Nanobody variants against addiction module killer protein

Target, addiction module killer protein: MVVTFEKEYLRDLYEKGISPDKKHRFQPEIIKNYIRRIKTLEEADEIEDLFSINSLNYEILTGDKQGISSIRVNNQYRIEFTVTHQESEPVITVCNILELSNHYK

Starting nanobody, numbered sequentially along the chain: QVQLQESGGGLVQAGGSLRLSCAASGSVSLISILGWYRQAPGKEREFVAAITMKGYILYRDSVKGRFTISRDNAKNTVYLQMNSLKPEDTAVYYCAAMLWLEGLLVAYWGQGTQVTVSS

Predicted complex (target, then binder):
């Protein structure tokens, strides 16, 4: 699938392995897992492939976050993203990364 | 909008069976994926099983061979046959419908049905 980034720090974490943004500092293990999860999204052919990967705990959120998809980084962090189809032939599935969120903090 | 109504939960002894049903209503023609999630007390909600409109079936590894998902297209109803139940299967089971709304993947959820497996 195609991955895009809503915020610069999300792209920097993936491409550079660091965030120059002081508000988005993460422990090295979180960054490593984030990068691995983004690669998993890129390598998947369809969103359905994510259900079979138990460690991701893929779900679509409810309430105020309806239409936002989630995969787990660890017990404290998750990646929040949207999943869209582009109007093209063939249809392209795009995961737009919104946040590396501390779900329990 | 899609509305989901679960039924078939209850109390069962370990090794027993239950069959869950989920009836979908509303904008049901847009549904791409029907499935089941579960949530035990103090745990995150987790995927159990899904069936796509194309007929692909997906299971959580821990339920493969014990649980069977199926659907009745005419009734827009999905079923979860749960065999060889274990105490660890105790949870609230939620039906979920996923659909492409104006190119965005969204989900609707049922209210849940309690499954309790006693040892």
């Amino acid at each position: 699938m195609v991955v895009t980034f809503e915020k610069e720090y999300l792209r920097d974490l993936y491409e550079k392995g660091i965030s120059p943004d002081k508000k988005h500092r993460f422990q090295p293990e979180i960054i490593k897992n984030y990068i691995r999860r983004i690669k998993t999204l890129e390598e998947a052919d369809e969103i359905e492939d994510l259900f079979s990967i138990n460690s991701l705990n893929y779900e679509i959120l409810t309430g105020d976050k309806q239409g936002i998809s989630s995969i787990r980084v660890n017990n404290q962090y998750r990646i929040e993203f949207t999943v869209t189809h582009q109007e093209s032939e063939p249809v392209i599935t795009v995961c737009n990364i919104l946040e590396l969120s501390n779900h329990y903090k | 909008q899609v509305q989901l109504q679960e039924s078939g939960g209850g109390l069962v002894q370990a090794g027993g069976s239950l069959r869950l049903s989920c009836a979908a209503s509303g904008s049901v023609s847009l549904i791409s994926i029907l499935g089941w999630y579960r949530q035990a007390p103090g745990k995150e909600r987790e995927f159990v099983a899904a069936i796509t409109m194309k007929g692909y079936i997906l299971y959580r590894d821990s339920v493969k061979g014990r649980f069977t998902i199926s659907r009745d297209n005419a009734k827009n109803t999905v079923y979860l046959q749960m065999n060889s139940l274990k105490p660890e299967d105790t949870a609230v089971y939620y039906c979920a419908a996923m659909l492409w709304l104006e190119g965005l993947l969204v989900a609707y959820w049922g209210q849940g049905t309690q499954v309790t497996v006693s040892s």

All structures and binding changes described here are computational predictions, and none was measured.

Against the target, the Leu105Tyr variant was predicted to perform on par with the starting design, which remained the current lead. In the nanobody's CDR3, Leu105 lay against target Ile47, Ile60 and Val83 and shared a backbone hydrogen bond with Val83. Tyrosine kept all of this, so the hydrophobic patch apparently had room for a ring, although binder Leu58 lost touch with target Glu48 and Phe51.

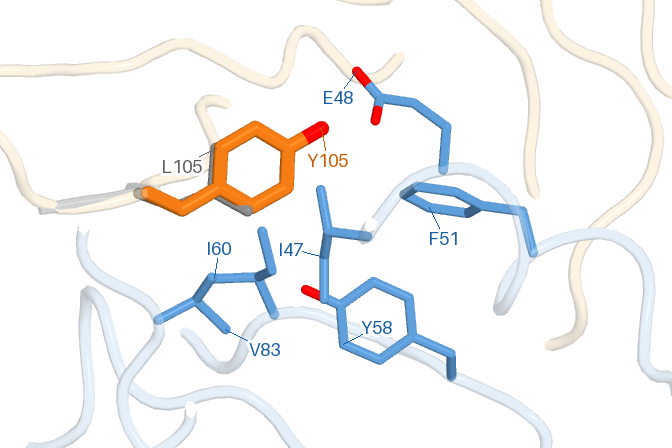
Leu105Tyr, with the old side chain in gray, the new one in orange and target residues including Ile47, Ile60 and Val83 in blue. Here and below, any dashes link polar atoms that lie close in one sampled model; the text follows the consensus of the predictions, so the two can differ.

When Trp100His was modeled, the complex was destabilized. The CDR3 tryptophan had spanned Val83, Thr84 and His85 along a target strand, whereas the smaller histidine reached only His85. Binder Glu44 also stopped resting against target Tyr104. Reduced coverage may have contributed, though it need not be the whole explanation.

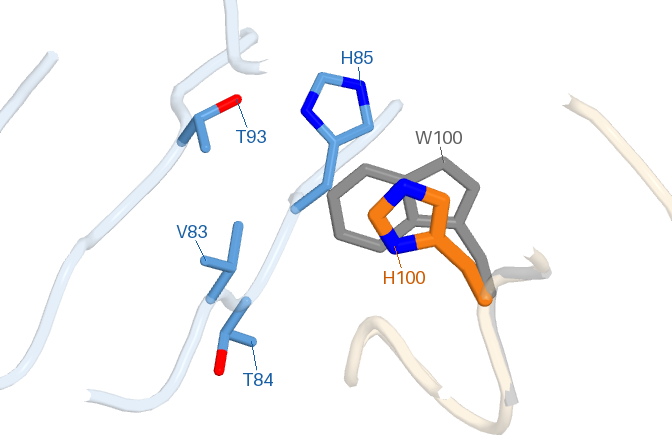
Trp100His beside target Val83, Thr84 and His85.

The Gly103His mutation seemed to hurt predicted binding badly. This CDR3 glycine had made a backbone-to-backbone hydrogen bond with target His85. With histidine, the nanobody could not be placed reliably on the target, so there were no new contacts to explain the loss.

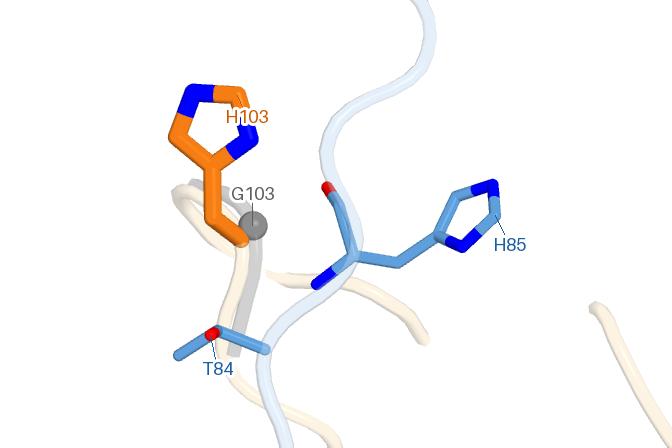
Gly103His next to target Thr84 and His85.

The Leu104Asp variant was predicted to perform far worse than the current lead. Leu104, in CDR3, had rested on target Thr82, and the variant had no dependable binding geometry. A short, charged side chain is costly to shield from water, which probably made it a poor substitute here.

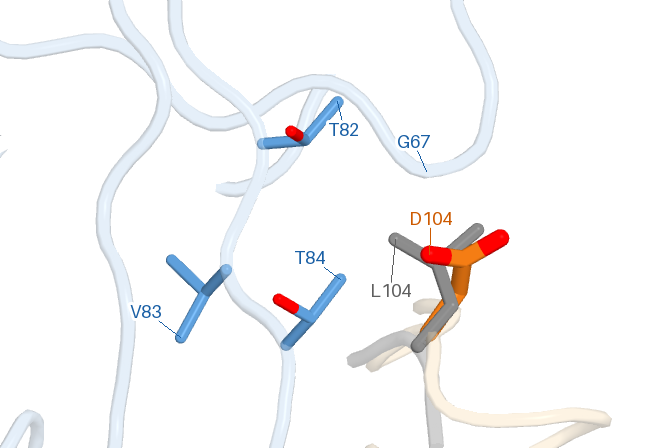
Leu104Asp laid onto the earlier design's pose, near target Thr82, Val83 and Thr84.

When Ile33Trp, Trp100His and Gly103Asn were modeled together, the complex was strongly destabilized. Ile33 in CDR1 had touched target Glu48, while the two CDR3 residues had engaged the strand carrying target His85. No trustworthy arrangement emerged. Trp100His had been unfavorable alone, but this larger loss could not be assigned to any single mutation.

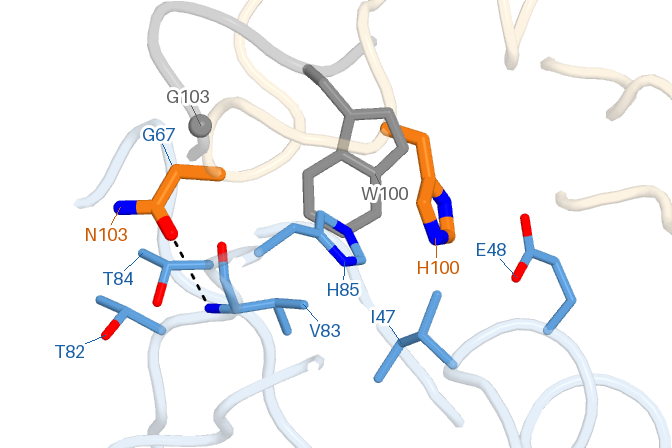
Trp100His and Gly103Asn from the triple variant, with target residues including Val83, Thr84 and His85.

The Leu104Gly mutation appeared to do serious harm in the model, leaving the nanobody's placement uncertain. Glycine removed the side chain that had met target Thr82 and probably loosened the loop. Together with the aspartate result, this suggested that nonpolar bulk mattered at position 104.

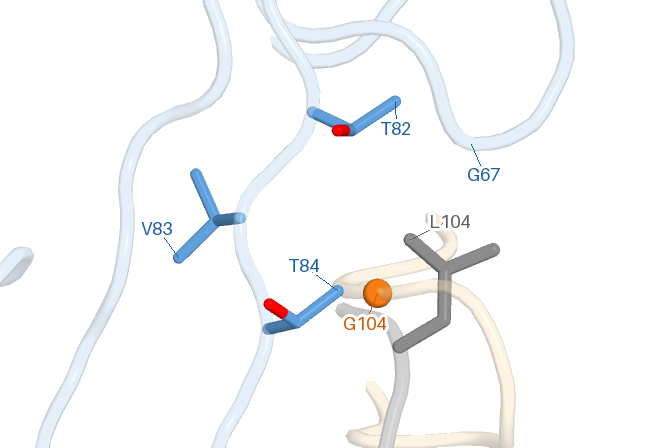
Leu104Gly superimposed on the earlier design's pose, near target Gly67 and Thr82.

Against the target, the Ala107Ser variant was predicted to fare much worse than the current lead. This CDR3 alanine had touched target Ile60 and hydrogen bonded through its backbone to target Gln66. Serine gave no reliable complex, perhaps because its hydroxyl was poorly suited to the hydrocarbon surface of an isoleucine.

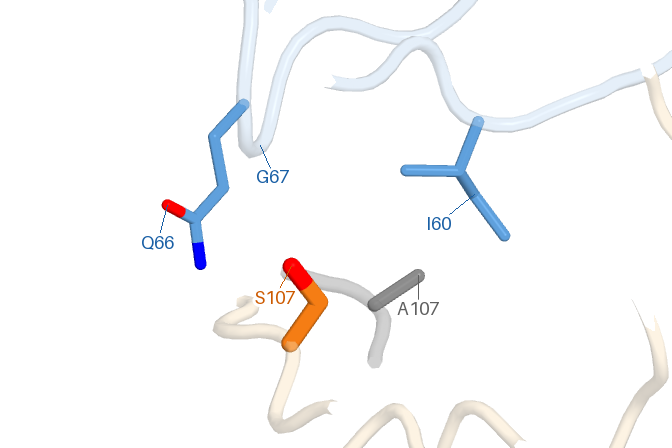
Ala107Ser with target Ile60, Gln66 and Gly67.

Modeling Met98Glu greatly destabilized the complex and left its geometry unresolved. Met98 in CDR3 had nestled against target Phe51 and Ile60. Glutamate has a similar reach, but it would presumably bring a charge between two hydrophobic side chains that cannot compensate for it.

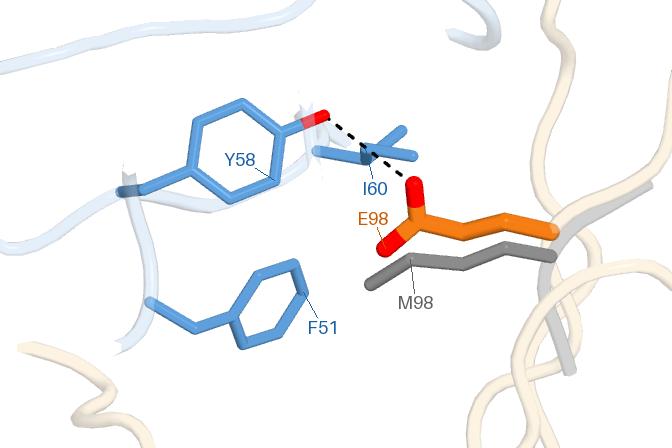
Met98Glu facing target Phe51, Tyr58 and Ile60.

The Trp100Tyr mutation seemed to help predicted binding, and this variant became the current lead. Tyrosine kept the contact with target His85 but gave up Val83 and Thr84, and binder Glu44 no longer leaned on target Tyr104. Histidine had shown the same losses with the opposite outcome, so the local contacts did not explain the gain. One possible contributor was a new hydrogen bond from binder Asp61 to target Asn54.

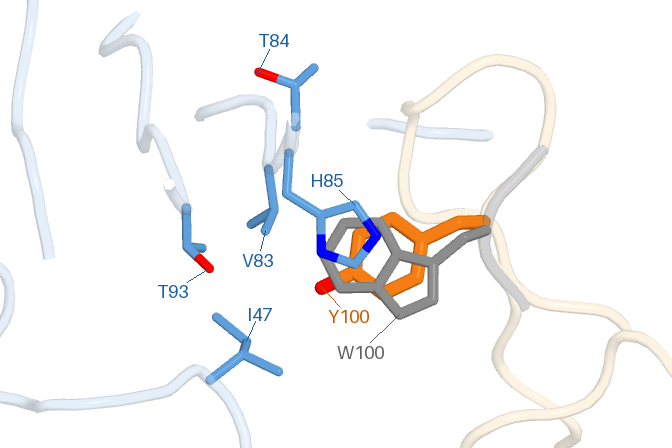
Trp100Tyr alongside target Val83, Thr84 and His85.

Built on the Tyr100 design, the Ala107Val variant performed far worse in the prediction. Alanine's methyl group had fitted against target Ile60, but valine yielded no credible placement. Since valine is also nonpolar, its branched bulk was the likelier problem.

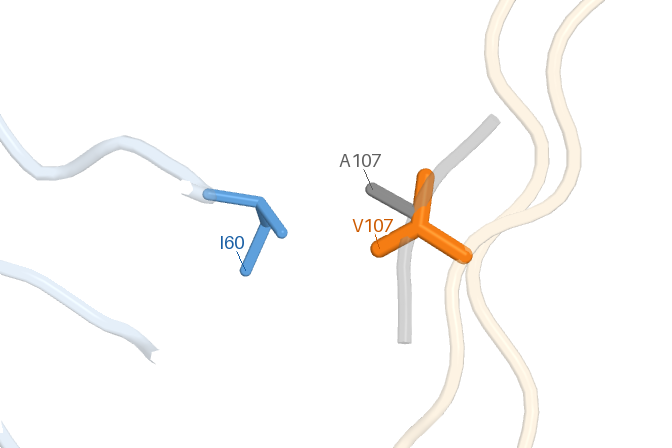
Ala107Val beside target Ile60.

When Lys54Asn was modeled, the complex was sharply destabilized and no binding mode could be trusted. Lys54 in CDR2 had only grazed target Glu46. Losing a positive charge near an acidic residue may have mattered, but so faint a contact did not account for the size of the effect.

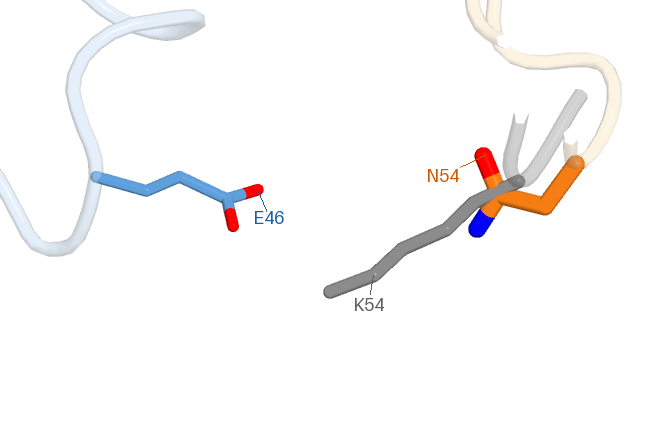
Lys54Asn laid onto the earlier design's pose, near target Glu46.

The Ala107Gln mutation looked very damaging in the model, and again the bound arrangement was uncertain. Glutamine is both longer and more polar than alanine. Taken with serine and valine, it suggested that the space against target Ile60 suited only a very small, nonpolar side chain.

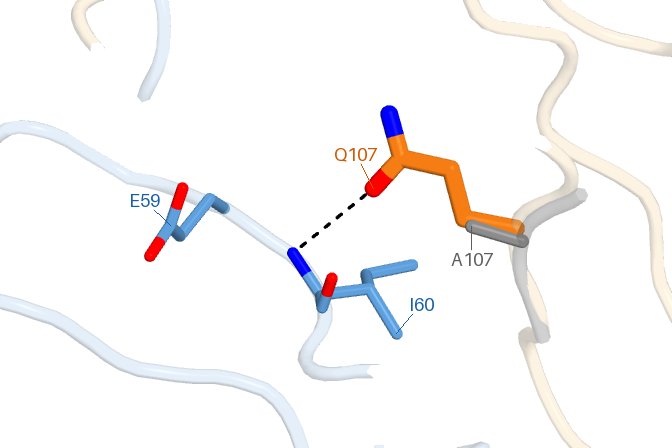
Ala107Gln with target Glu59 and Ile60.

Against the target, the Leu58Tyr variant was predicted to perform far better, and it became the current lead, carrying Tyr100 with it. Like leucine, the CDR2 tyrosine lay against Glu48 and Phe51 on a target helix, where its broad ring plausibly fitted better. Elsewhere, binder Ala50 gained contact with target Phe51, and binder Phe47 gained a backbone hydrogen bond to target Asn57. Binder Asp61 now used its backbone to bond to target Asn54. Some of the benefit may therefore have come from a better seating of this whole face.

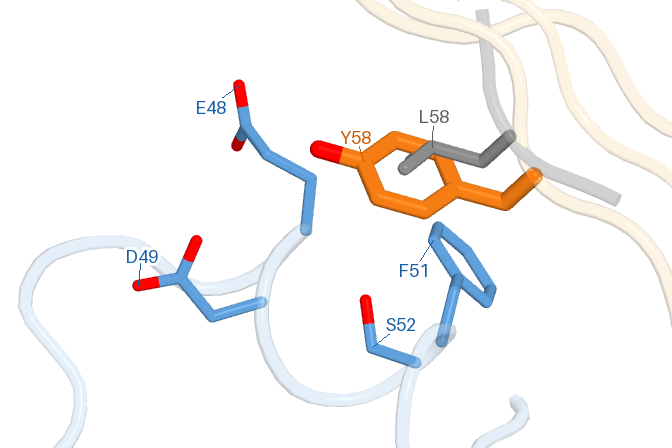
Leu58Tyr with target Glu48, Asp49, Phe51 and Ser52.

When Leu105Lys was modeled on that lead, the complex was severely destabilized, with no convincing placement. Leucine had sat among target Ile47, Ile60 and Val83. Since tyrosine had been tolerated there, the trouble was more likely lysine's charge in a hydrophobic patch than its size.

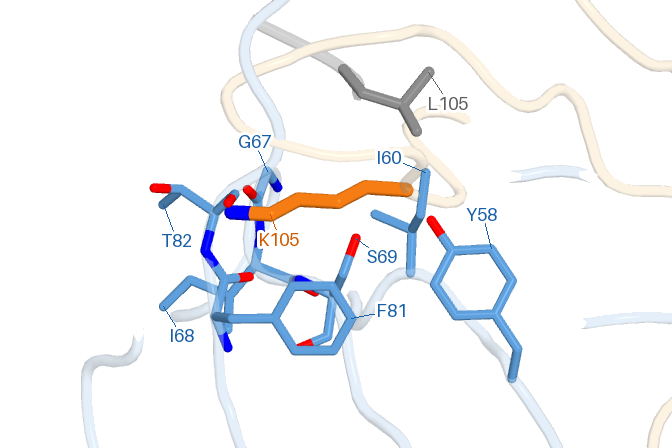
Leu105Lys overlaid on the earlier design's pose, with target residues including Tyr58, Ile60 and Thr82.

The Met98Asp mutation seemed to weaken predicted binding greatly. In the current lead, methionine touched target Phe51, Tyr58 and Ile60, whereas aspartate gave no interpretable interface. As with glutamate, an acid probably could not replace a flexible nonpolar chain against this largely aromatic surface.

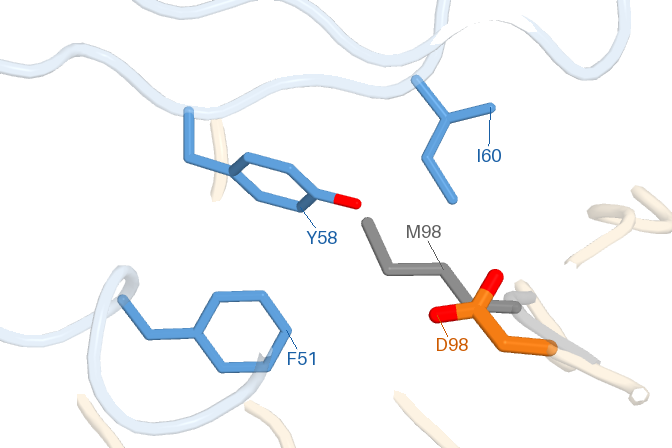
Met98Asp facing target Phe51, Tyr58 and Ile60.

The Ala50Met variant was predicted to do far worse than the current lead. At this CDR2 position, methionine still touched target Phe51, as alanine had, but binder Ile33 lost its own contact with that ring. The longer side chain may have crowded a site shared by several binder residues.

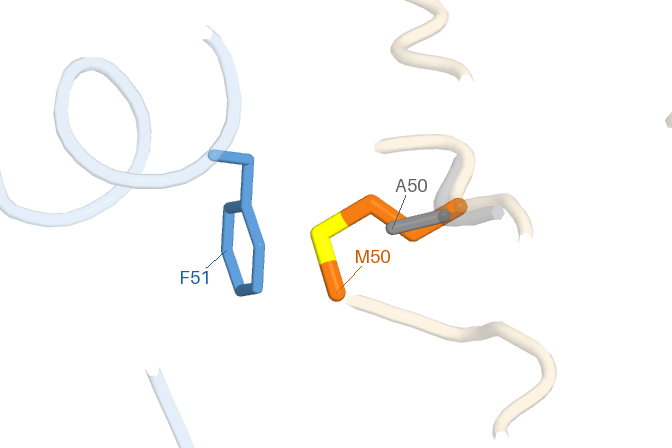
Ala50Met next to target Phe51.

When Leu34Thr, Leu99Met and Tyr100Trp were modeled together, the complex was stabilized, and all three passed into the current lead. Position 34 in CDR1 and position 99 in CDR3 had no consistent target contact before or after. The restored tryptophan again covered target Val83 and Thr84 as well as His85, while binder Met98 lost contact with target Tyr58. It would be tempting to credit tryptophan, but tyrosine had beaten it in the earlier single comparison. The other mutations may have acted through loop shape, and the contributions could not be separated.

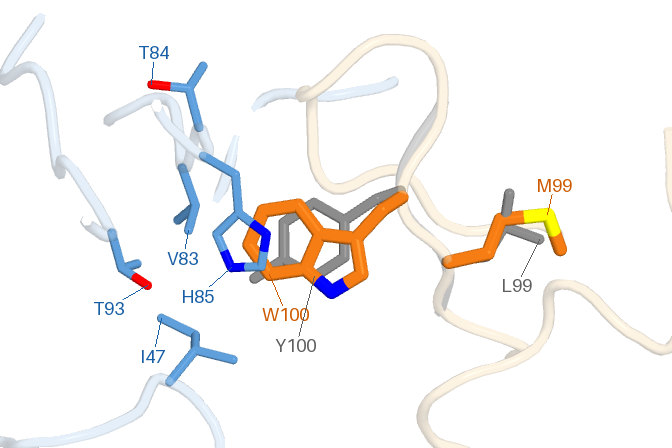
Tyr100Trp and Leu99Met from the triple variant, with target residues including Val83, Thr84 and His85.

The Gly103Tyr mutation seemed to make little difference to predicted binding and was not kept. Tyrosine preserved the backbone hydrogen bond with target His85 and added contacts with His85 and Glu87, without evident benefit. Glycine was thus not essential in this lead. Histidine had been tried in a different background, and the contacts did not reveal why it fared so much worse.

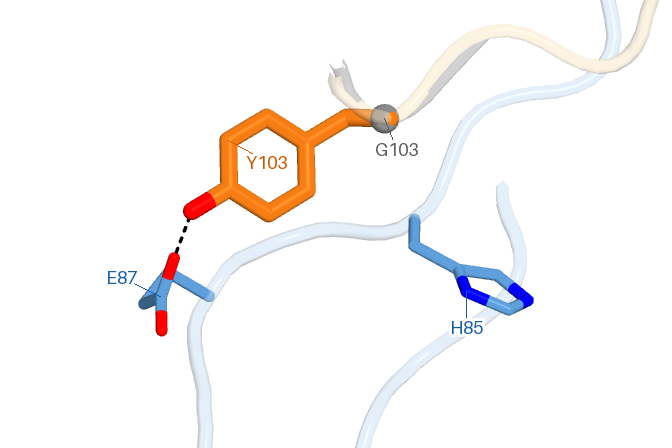
Gly103Tyr beside target His85 and Glu87.

Against the target, the Tyr58Asn variant was predicted to perform far worse than the current lead. Asparagine still reached target Phe51 but lost Glu48. Binder Ile33 picked up Glu48, and binder Lys54 formed a salt bridge with target Glu46, yet these did not make up the difference. A small amide probably offered the helix too little surface compared with a ring.

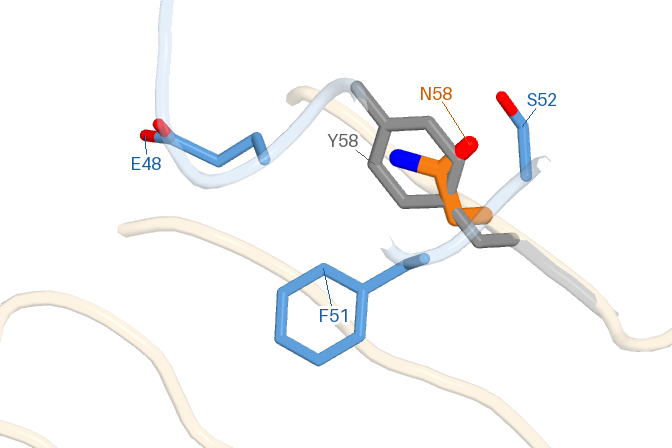
Tyr58Asn with target Glu48, Phe51 and Ser52.

The best design overall carried Leu34Thr, Leu58Tyr and Leu99Met, with position 100 back at its starting tryptophan. It was predicted to bind far better than the starting nanobody, and its interface was modeled with confidence.

Its sequence: QVQLQESGGGLVQAGGSLRLSCAASGSVSLISITGWYRQAPGKEREFVAAITMKGYIYYRDSVKGRFTISRDNAKNTVYLQMNSLKPEDTAVYYCAAMMWLEGLLVAYWGQGTQVTVSS

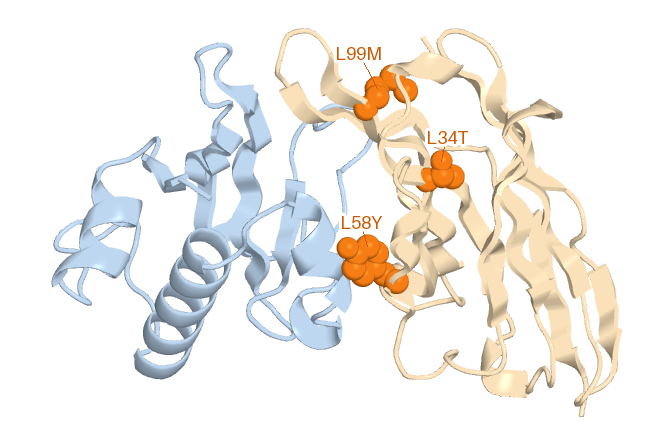
The whole final complex, with the target in pale blue, the nanobody in pale orange and side chains that differ from the start as orange spheres.

The predictions favored a binder that laid CDR3 along the target's Thr82 to His85 strand, with backbone hydrogen bonds from positions 103 and 105, and covered the neighboring hydrophobic surface. That meant methionine at 98 against target Phe51 and Ile60, leucine at 104, leucine or tyrosine at 105, and a small alanine at 107. Position 100 did better with tryptophan or tyrosine than with histidine. Against the helix bearing target Glu48 and Phe51, tyrosine at 58 gave the clearest single gain, and position 50 was best left small. Framework residues Tyr37, Arg45, Phe47 and Trp109, which were never varied, added hydrogen bonds to the target's Asn57 to Ile60 loop.

The same predictions argued against acids at 98 and 104, glycine at 104, lysine at 105, extra bulk at 50 or 107, and small polar residues at 58 or 107. They also favored keeping Lys54 and avoiding histidine at 103, although the contacts explained neither preference well.